# Fitting a nanobody to MutT

How do you cover a strip of hydrophobic side chains when charged residues line its edges? This site on Streptomyces MutT offers valines, a proline and a phenylalanine along its strands, with glutamates and arginines close by. A binder has to bury the former without stranding the latter.

Target sequence: MSRPRIRVAAYVIRRREGAELLVFDHVGMADAGTQVPAGGVEPDEELSRAVLREVAEETGLLTAGVVRPVAVDERPHPRTRQPRTTTFFLLRAPEDTPDAWVHRVRGDGEDAGLTFACRFEALPLRRPLADAQDAWLGNLEL

Starting nanobody: QVQLQESGGGLVQPGGSLRLSCAASGTISDLSLLGWYRQAPGKERELVASIYGLGYPLYAESVEGRFTISRDNVKNTLYLQMNSLKPEDTAMYYCRDITSGSWGQGTQVTVSS

The predicted pose of the binder on its target:
């Protein structure tokens, strides 16, 4: 019986006149879809540390703070059907965070060496995110 | 590896209350995500409530306002207070350390007139 992969995902919110969500696209891989920072929790790693690490690795943003969890998602991986438990967190980014930037993913994880085009997108989103990652935005109570 | 043991299940009439407990046999981080799941006969296991650290409870819509999750880090124990119980709450209830992926063995709750 396979154990679910334990994952985190980040709703990084910046507030100006309204709430904006940090998203990224894979440069050169348009069919990957628009995503939020997410990834696996390492052994003995606390969830809040994992979500900050994934944001840093995938976007380079170091100044976001964890506020609270907003959902626990039990949906399996859409392609491989691997069981997953993903905890979605609300994080806050400073108002003066850049509107958009390009980041080469660091570390030795699955995405290492890829290039992500990161940006803040106004809520509500105009298009859905990959892997239904937008499913829990209603829980933010913005 | 943390071992989890549920208790407090039983038979109760509709409208009644039960309090479930989940004792852990090892160290659970103060920042662990803990949860209660339930599985009714012929149905899939579903998350009922979760708590991160000592705060930030999350509830399934079907139990919100009736169930309360809480945690005592000194006693290393997770609780589920279940009020206004209904027949559809009948299930085997499991606690889980979601952070580590560990499960308890379950405790039966039966709501029947």
């Amino acid at each position: 019986m396979s154990r679910p992969r334990i994952r985190v995902a980040a709703y990084v919110i910046r507030r100006r006149e309204g709430a904006e969500l940090l998203v990224f696209d894979h440069v050169g891989m348009a069919d990957a879809g628009t995503q939020v920072p997410a990834g696996g929790v390492e052994p003995d790693e606390e969830l809040s540390r994992a979500v900050l690490r994934e944001v840093a690795e995938e976007t380079g943003l170091l100044t976001a703070g964890v506020v609270r969890p907003v959902a626990v998602d039990e949906r399996p991986h859409p392609r491989t059907r691997q069981p997953r438990t993903t905890t979605f967190f609300l994080l806050r980014a400073p108002e003066d965070t850049p509107d958009a930037w390009v980041h080469r993913v660091r570390g030795d994880g699955e995405d290492a060496g890829l290039t992500f085009a990161c940006r803040f997108e106004a809520l509500p989103l105009r298009r859905p995110l990959a892997d239904a990652q937008d499913a829990w935005l209603g829980n933010l109570e913005l | 590896q943390v071992q989890l043991q549920e208790s407090g299940g039983g038979l109760v009439q509709p409208g009644g209350s039960l309090r479930l407990s989940c004792a852990a046999s090892g160290t659970i981080s103060d920042l662990s995500l803990l949860g209660w799941y339930r599985q009714a006969p012929g149905k899939e296991r579903e998350l009922v409530a979760s708590i991160y650290g000592l705060g930030y409870p999350l509830y399934a819509e079907s139990v919100e306002g009736r169930f309360t999750i809480s945690r005592d880090n000194v006693k290393n124990t997770l609780y589920l207070q279940m009020n206004s119980l209904k027949p559809e709450d009948t299930a085997m209830y499991y606690c889980r350390d979601i952070t580590s992926g560990s499960w308890g063995q379950g405790t039966q709750v039966t709501v029947s007139s």

Numbering runs sequentially along each chain, not by an antibody scheme. Every structure, gain, loss and tie here is a computational estimate, not a measurement. Each mutant is built on the working design, the best so far, and compared with it.

## 1. Leu31→Glu

Once Leu31→Glu is introduced, the predicted interaction strengthens. In CDR1, leucine rests against the target's Glu46. Glutamate puts a like charge near that residue but adds a hydrogen bond to the target's Ser48, which seems to outweigh the repulsion. Glu31 joins the working design.

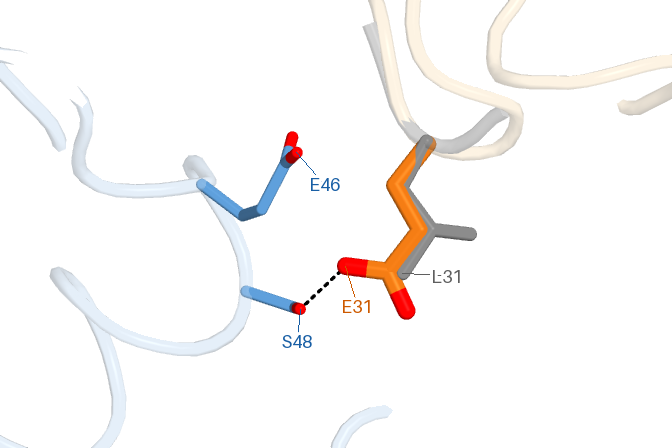
Leu31→Glu beside target Glu46 and Ser48, with the old side chain gray, the new one orange and target residues blue. These views use one predicted model apiece and draw its polar contacts as dashes; only those that persist from model to model count as bonds in the text.

## 2. Leu58→Phe + Arg96→His

This mutant's predicted binding is far weaker, with no reliable placement on the target. Leu58 in CDR2 had covered the target's Val70 and Ala71, while Arg96 in CDR3 formed a salt bridge with its Glu74 and a hydrogen bond with its Thr85. Histidine, shorter and mostly neutral, is an unlikely stand-in for arginine, but either substitution could be responsible.

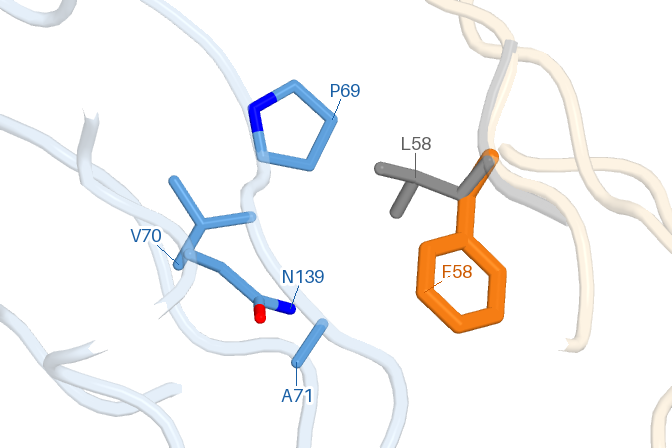
Leu58→Phe overlaid on the earlier pose, near target Pro69, Val70, Ala71 and Asn139.

## 3. Glu31→Arg

Here Glu31→Arg diminishes predicted binding. A positive charge looks like a natural partner for the target's Glu46, yet arginine only leans against it, forming no salt bridge. The hydrogen bond to target Ser48 disappears, which may explain the loss. Glu31 stays.

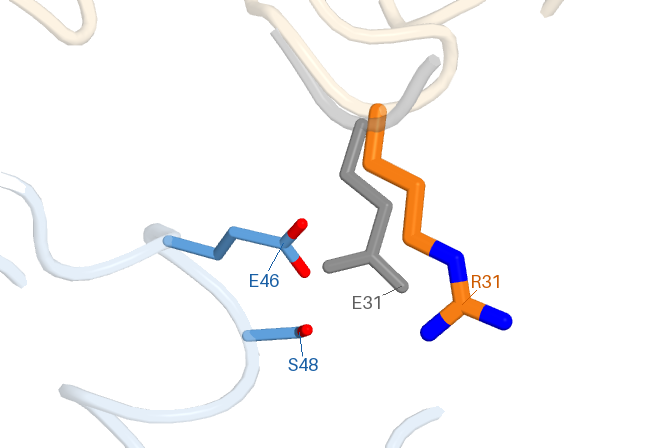
Glu31→Arg beside target Glu46 and Ser48.

## 4. Ser29→Gly + Leu33→Thr

This double CDR1 mutant loses much of its predicted affinity and binds in a different pose. Ser29 had hydrogen-bonded to the target's Glu46, whereas glycine makes no lasting contact. Leu33 had nestled against target Leu47 and Thr87, whereas threonine meets Thr63 and hydrogen-bonds to the Ala64 backbone. Either change might have loosened the original arrangement.

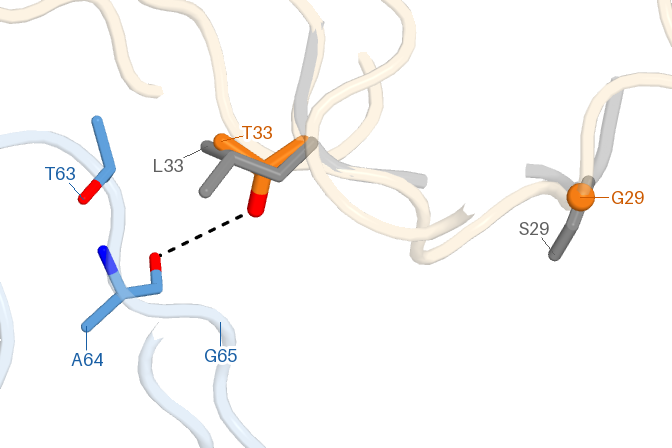
Ser29→Gly + Leu33→Thr with the old binder overlaid on the new pose, near target Thr63, Ala64 and Gly65.

## 5. Thr99→Leu

Thr99→Leu is predicted to make the nanobody bind much worse. This CDR3 threonine sits against the target's Leu47, so more hydrophobic bulk sounds reasonable, but no convincing complex emerges. Perhaps leucine is too large, or the loop needs threonine's branched shape.

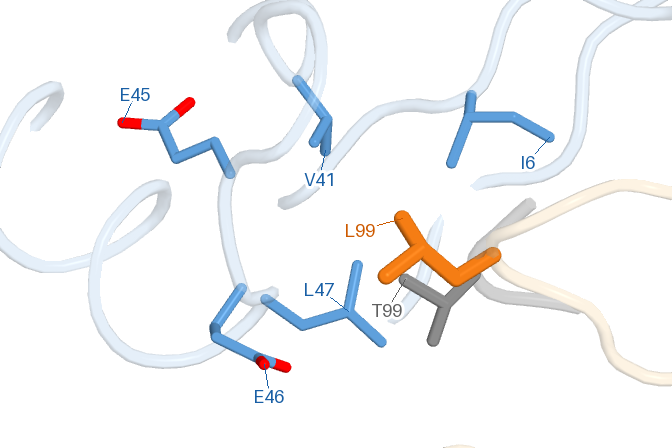
Thr99→Leu among target Ile6, Val41, Glu45, Glu46 and Leu47.

## 6. Leu33→Glu + Gly101→Arg

Relative to the working design, this mutant probably binds far worse, and its pose is uncertain. A charge replaces the leucine that covered target Leu47 and Thr87, and a long cation replaces a CDR3 glycine that grazed target Ile6. Burying glutamate is generally costly, but the two effects cannot be separated.

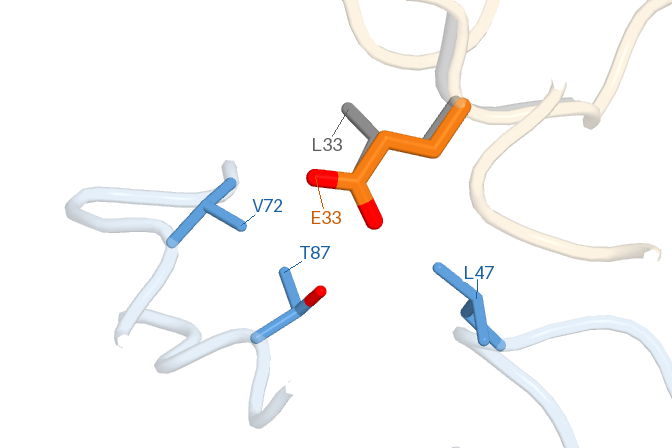
Leu33→Glu overlaid on the earlier pose, near target Leu47, Val72 and Thr87.

## 7. Glu31→Asn + Tyr52→Gln

With Glu31→Asn + Tyr52→Gln in place, the modelled interaction weakens sharply, leaving no dependable pose. The mutant shortens the side chain that reached target Ser48 and removes a CDR2 ring that lay against target Pro69 and Phe89. Either could matter.

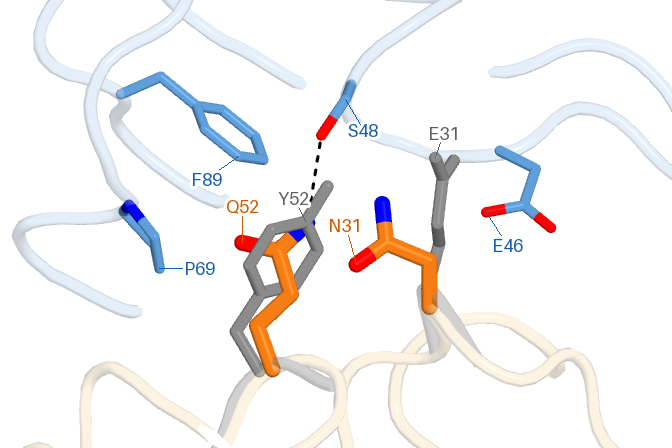
Glu31→Asn + Tyr52→Gln near target Glu46, Ser48, Pro69 and Phe89.

## 8. Tyr52→Trp

The Tyr52→Trp mutant's computed binding is stronger than the working design's. Tryptophan keeps tyrosine's contacts with target Pro69 and Phe89 and also packs against Ser48 and Arg68. Its broader ring plausibly buries more of this patch. Trp52 is carried forward alongside Glu31.

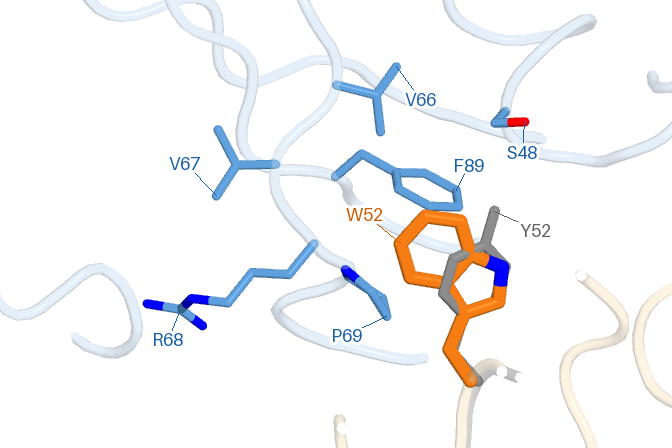
Tyr52→Trp with target Ser48, Arg68, Pro69 and Phe89.

## 9. Leu58→Val

Here Leu58→Val reduces predicted binding. Leucine spans the target's Pro69, Val70 and Ala71, while valine, one carbon shorter, retains only Val70. Hydrophobicity without the reach appears insufficient, and Leu58 stays.

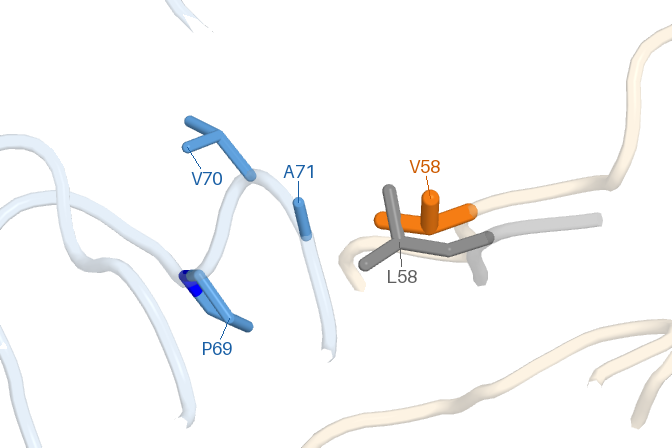
Leu58→Val beside target Pro69, Val70 and Ala71.

## 10. Ser100→Gln

The Ser100→Gln mutant roughly keeps its predicted affinity. This CDR3 serine only brushes the target's Arg3. Glutamine brings a backbone hydrogen bond to that residue, but no clear benefit, so the working design is unchanged.

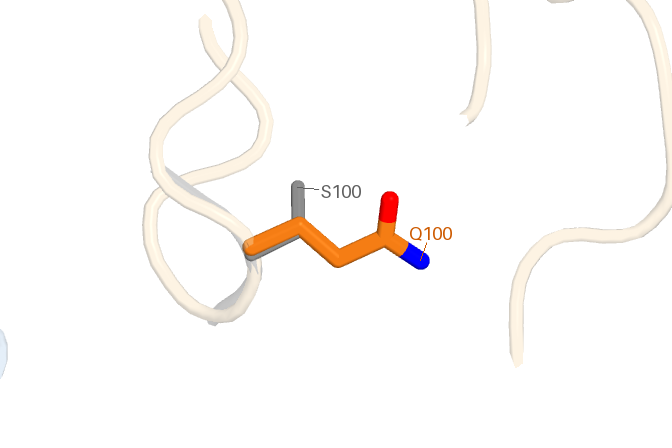
Ser100→Gln, with no target residue close enough to be drawn.

## 11. Ser29→Lys + Tyr56→Lys

These two lysines are expected to make the nanobody bind far worse. Position 29 trades its hydrogen bond to target Glu46 for a glancing contact with Asp44. In CDR2, position 56 stops packing against target Arg68 and merely skims Glu141. The binder's Leu58 also loses target Ala71. Neither lysine finds a salt bridge, and their individual costs are unknown.

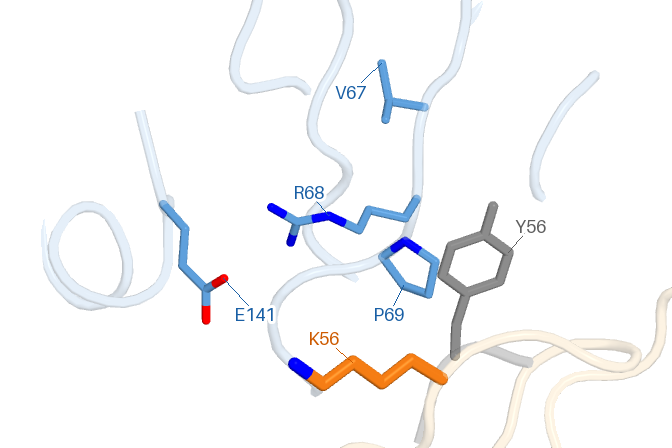
Tyr56→Lys near target Val67, Arg68, Pro69 and Glu141.

## 12. Ser100→Trp

Compared with the working design, Ser100→Trp probably binds much worse. Where serine scarcely met target Arg3, the mutant makes a backbone hydrogen bond to it and adds packing against Pro43, Asp44 and Glu45. These contacts do not explain the drop, though covering acidic groups with a large ring might carry a cost.

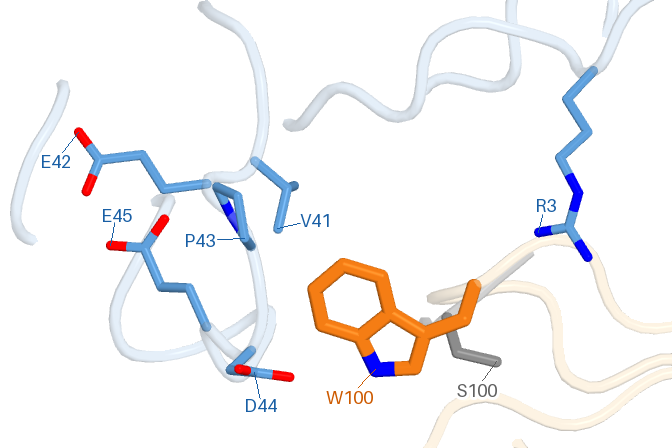
Ser100→Trp with target Arg3, Pro43, Asp44 and Glu45.

## 13. Ile98→Val

Once Ile98→Val is introduced, the predicted interaction persists almost unaltered. Isoleucine in CDR3 presses on the target's Val72, while valine lightly touches Ile6, Val72, Thr85 and Thr87. The position seems to tolerate a smaller branched side chain, but Ile98 remains.

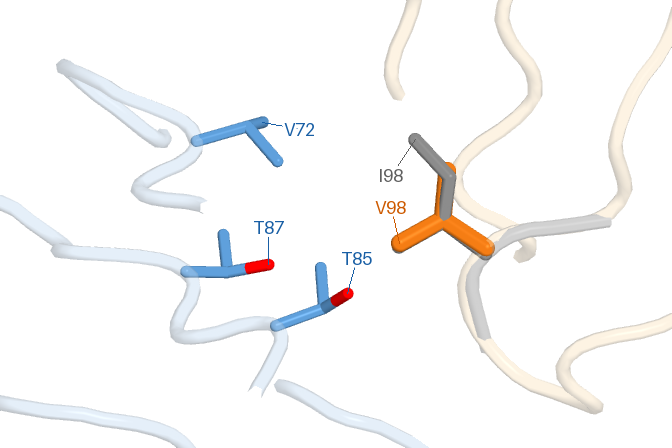
Ile98→Val beside target Val72, Thr85 and Thr87.

## 14. Ser29→Ala

The Ser29→Ala mutant's predicted binding is on par with the working design's. Alanine gives up the hydrogen bond to target Glu46 and keeps only a faint contact. That bond therefore looks dispensable, and its loss alone is unlikely to explain mutants 4 and 11. Ser29 is retained.

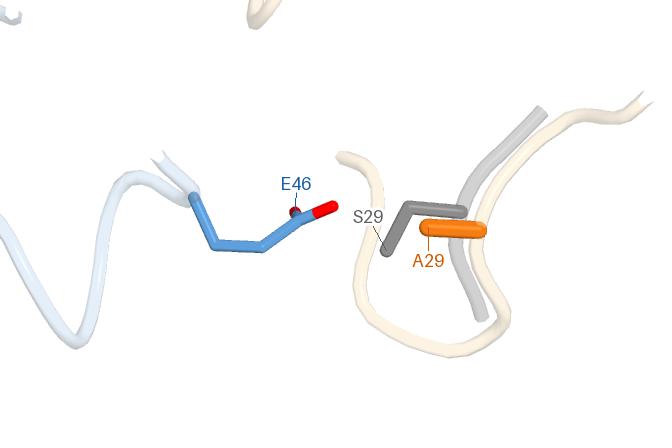
Ser29→Ala beside target Glu46.

## 15. Ser100→Thr + Gly101→Asp

Here Ser100→Thr + Gly101→Asp enhances predicted binding. The old pair hardly reached the target's Arg3 and Ile6. Now both positions make backbone hydrogen bonds to Arg3, and Asp101 adds a salt bridge to it while packing against Arg3, Pro4 and Ile6. Charge pairing is a plausible reason, though neither substitution is tested alone. Both enter the working design.

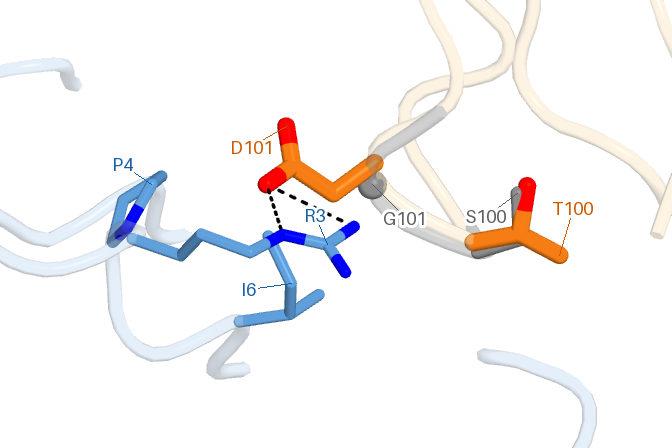
Ser100→Thr + Gly101→Asp with target Arg3, Pro4 and Ile6.

## 16. Leu58→Phe

The Leu58→Phe mutant loses predicted affinity. Leucine's packing across target Pro69, Val70 and Ala71 gives way to slight contacts with Val70 and Asn139. With valine also falling short, shape seems to matter more than bulk here. Leu58 stays.

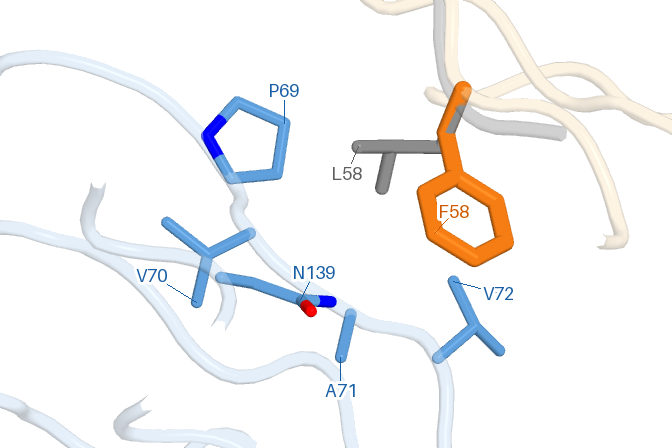
Leu58→Phe near target Pro69, Val70, Ala71 and Asn139.

## What this target wants

The best design carries Leu31→Glu + Tyr52→Trp + Ser100→Thr + Gly101→Asp. It is predicted to bind far better than the starting nanobody, with a confidently modelled interface.

Final nanobody: QVQLQESGGGLVQPGGSLRLSCAASGTISDESLLGWYRQAPGKERELVASIWGLGYPLYAESVEGRFTISRDNVKNTLYLQMNSLKPEDTAMYYCRDITTDSWGQGTQVTVSS

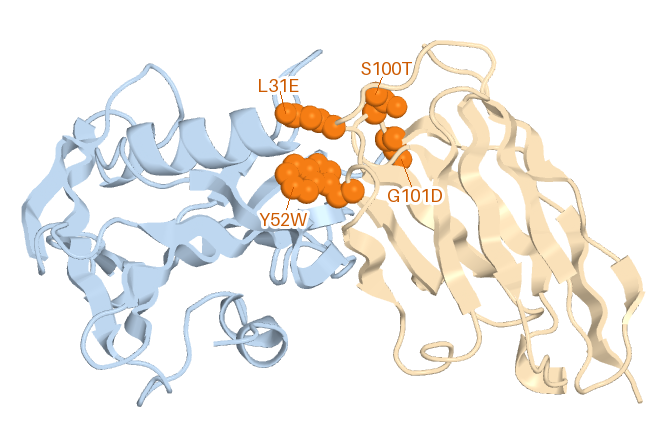
The final complex, with the target pale blue, the binder pale orange and side chains that differ from the start as orange spheres.

The predictions favor well-fitted hydrophobic side chains over the target's strands: a broad ring at binder position 52 against Pro69 and Phe89, leucine at 58 across Pro69 to Ala71, and isoleucine or valine at 98 by Val72. Around these, they favor binder Glu31 hydrogen-bonding to target Ser48, the Thr100 and Asp101 pair engaging target Arg3, and Thr99 against target Leu47. Position 29 accepts serine or alanine.

Binder Leu33, Tyr56 and Arg96 look worth keeping, although each is changed only alongside another residue. The framework's Tyr37 and Leu47, which meet target Glu74 and Val72 respectively, go untested.

The predictions argue against extra bulk such as Phe58, Leu99 or Trp100 in the binder, against shortening its Leu58, and against choosing a charge, as with Arg31, simply because an opposite one lies nearby.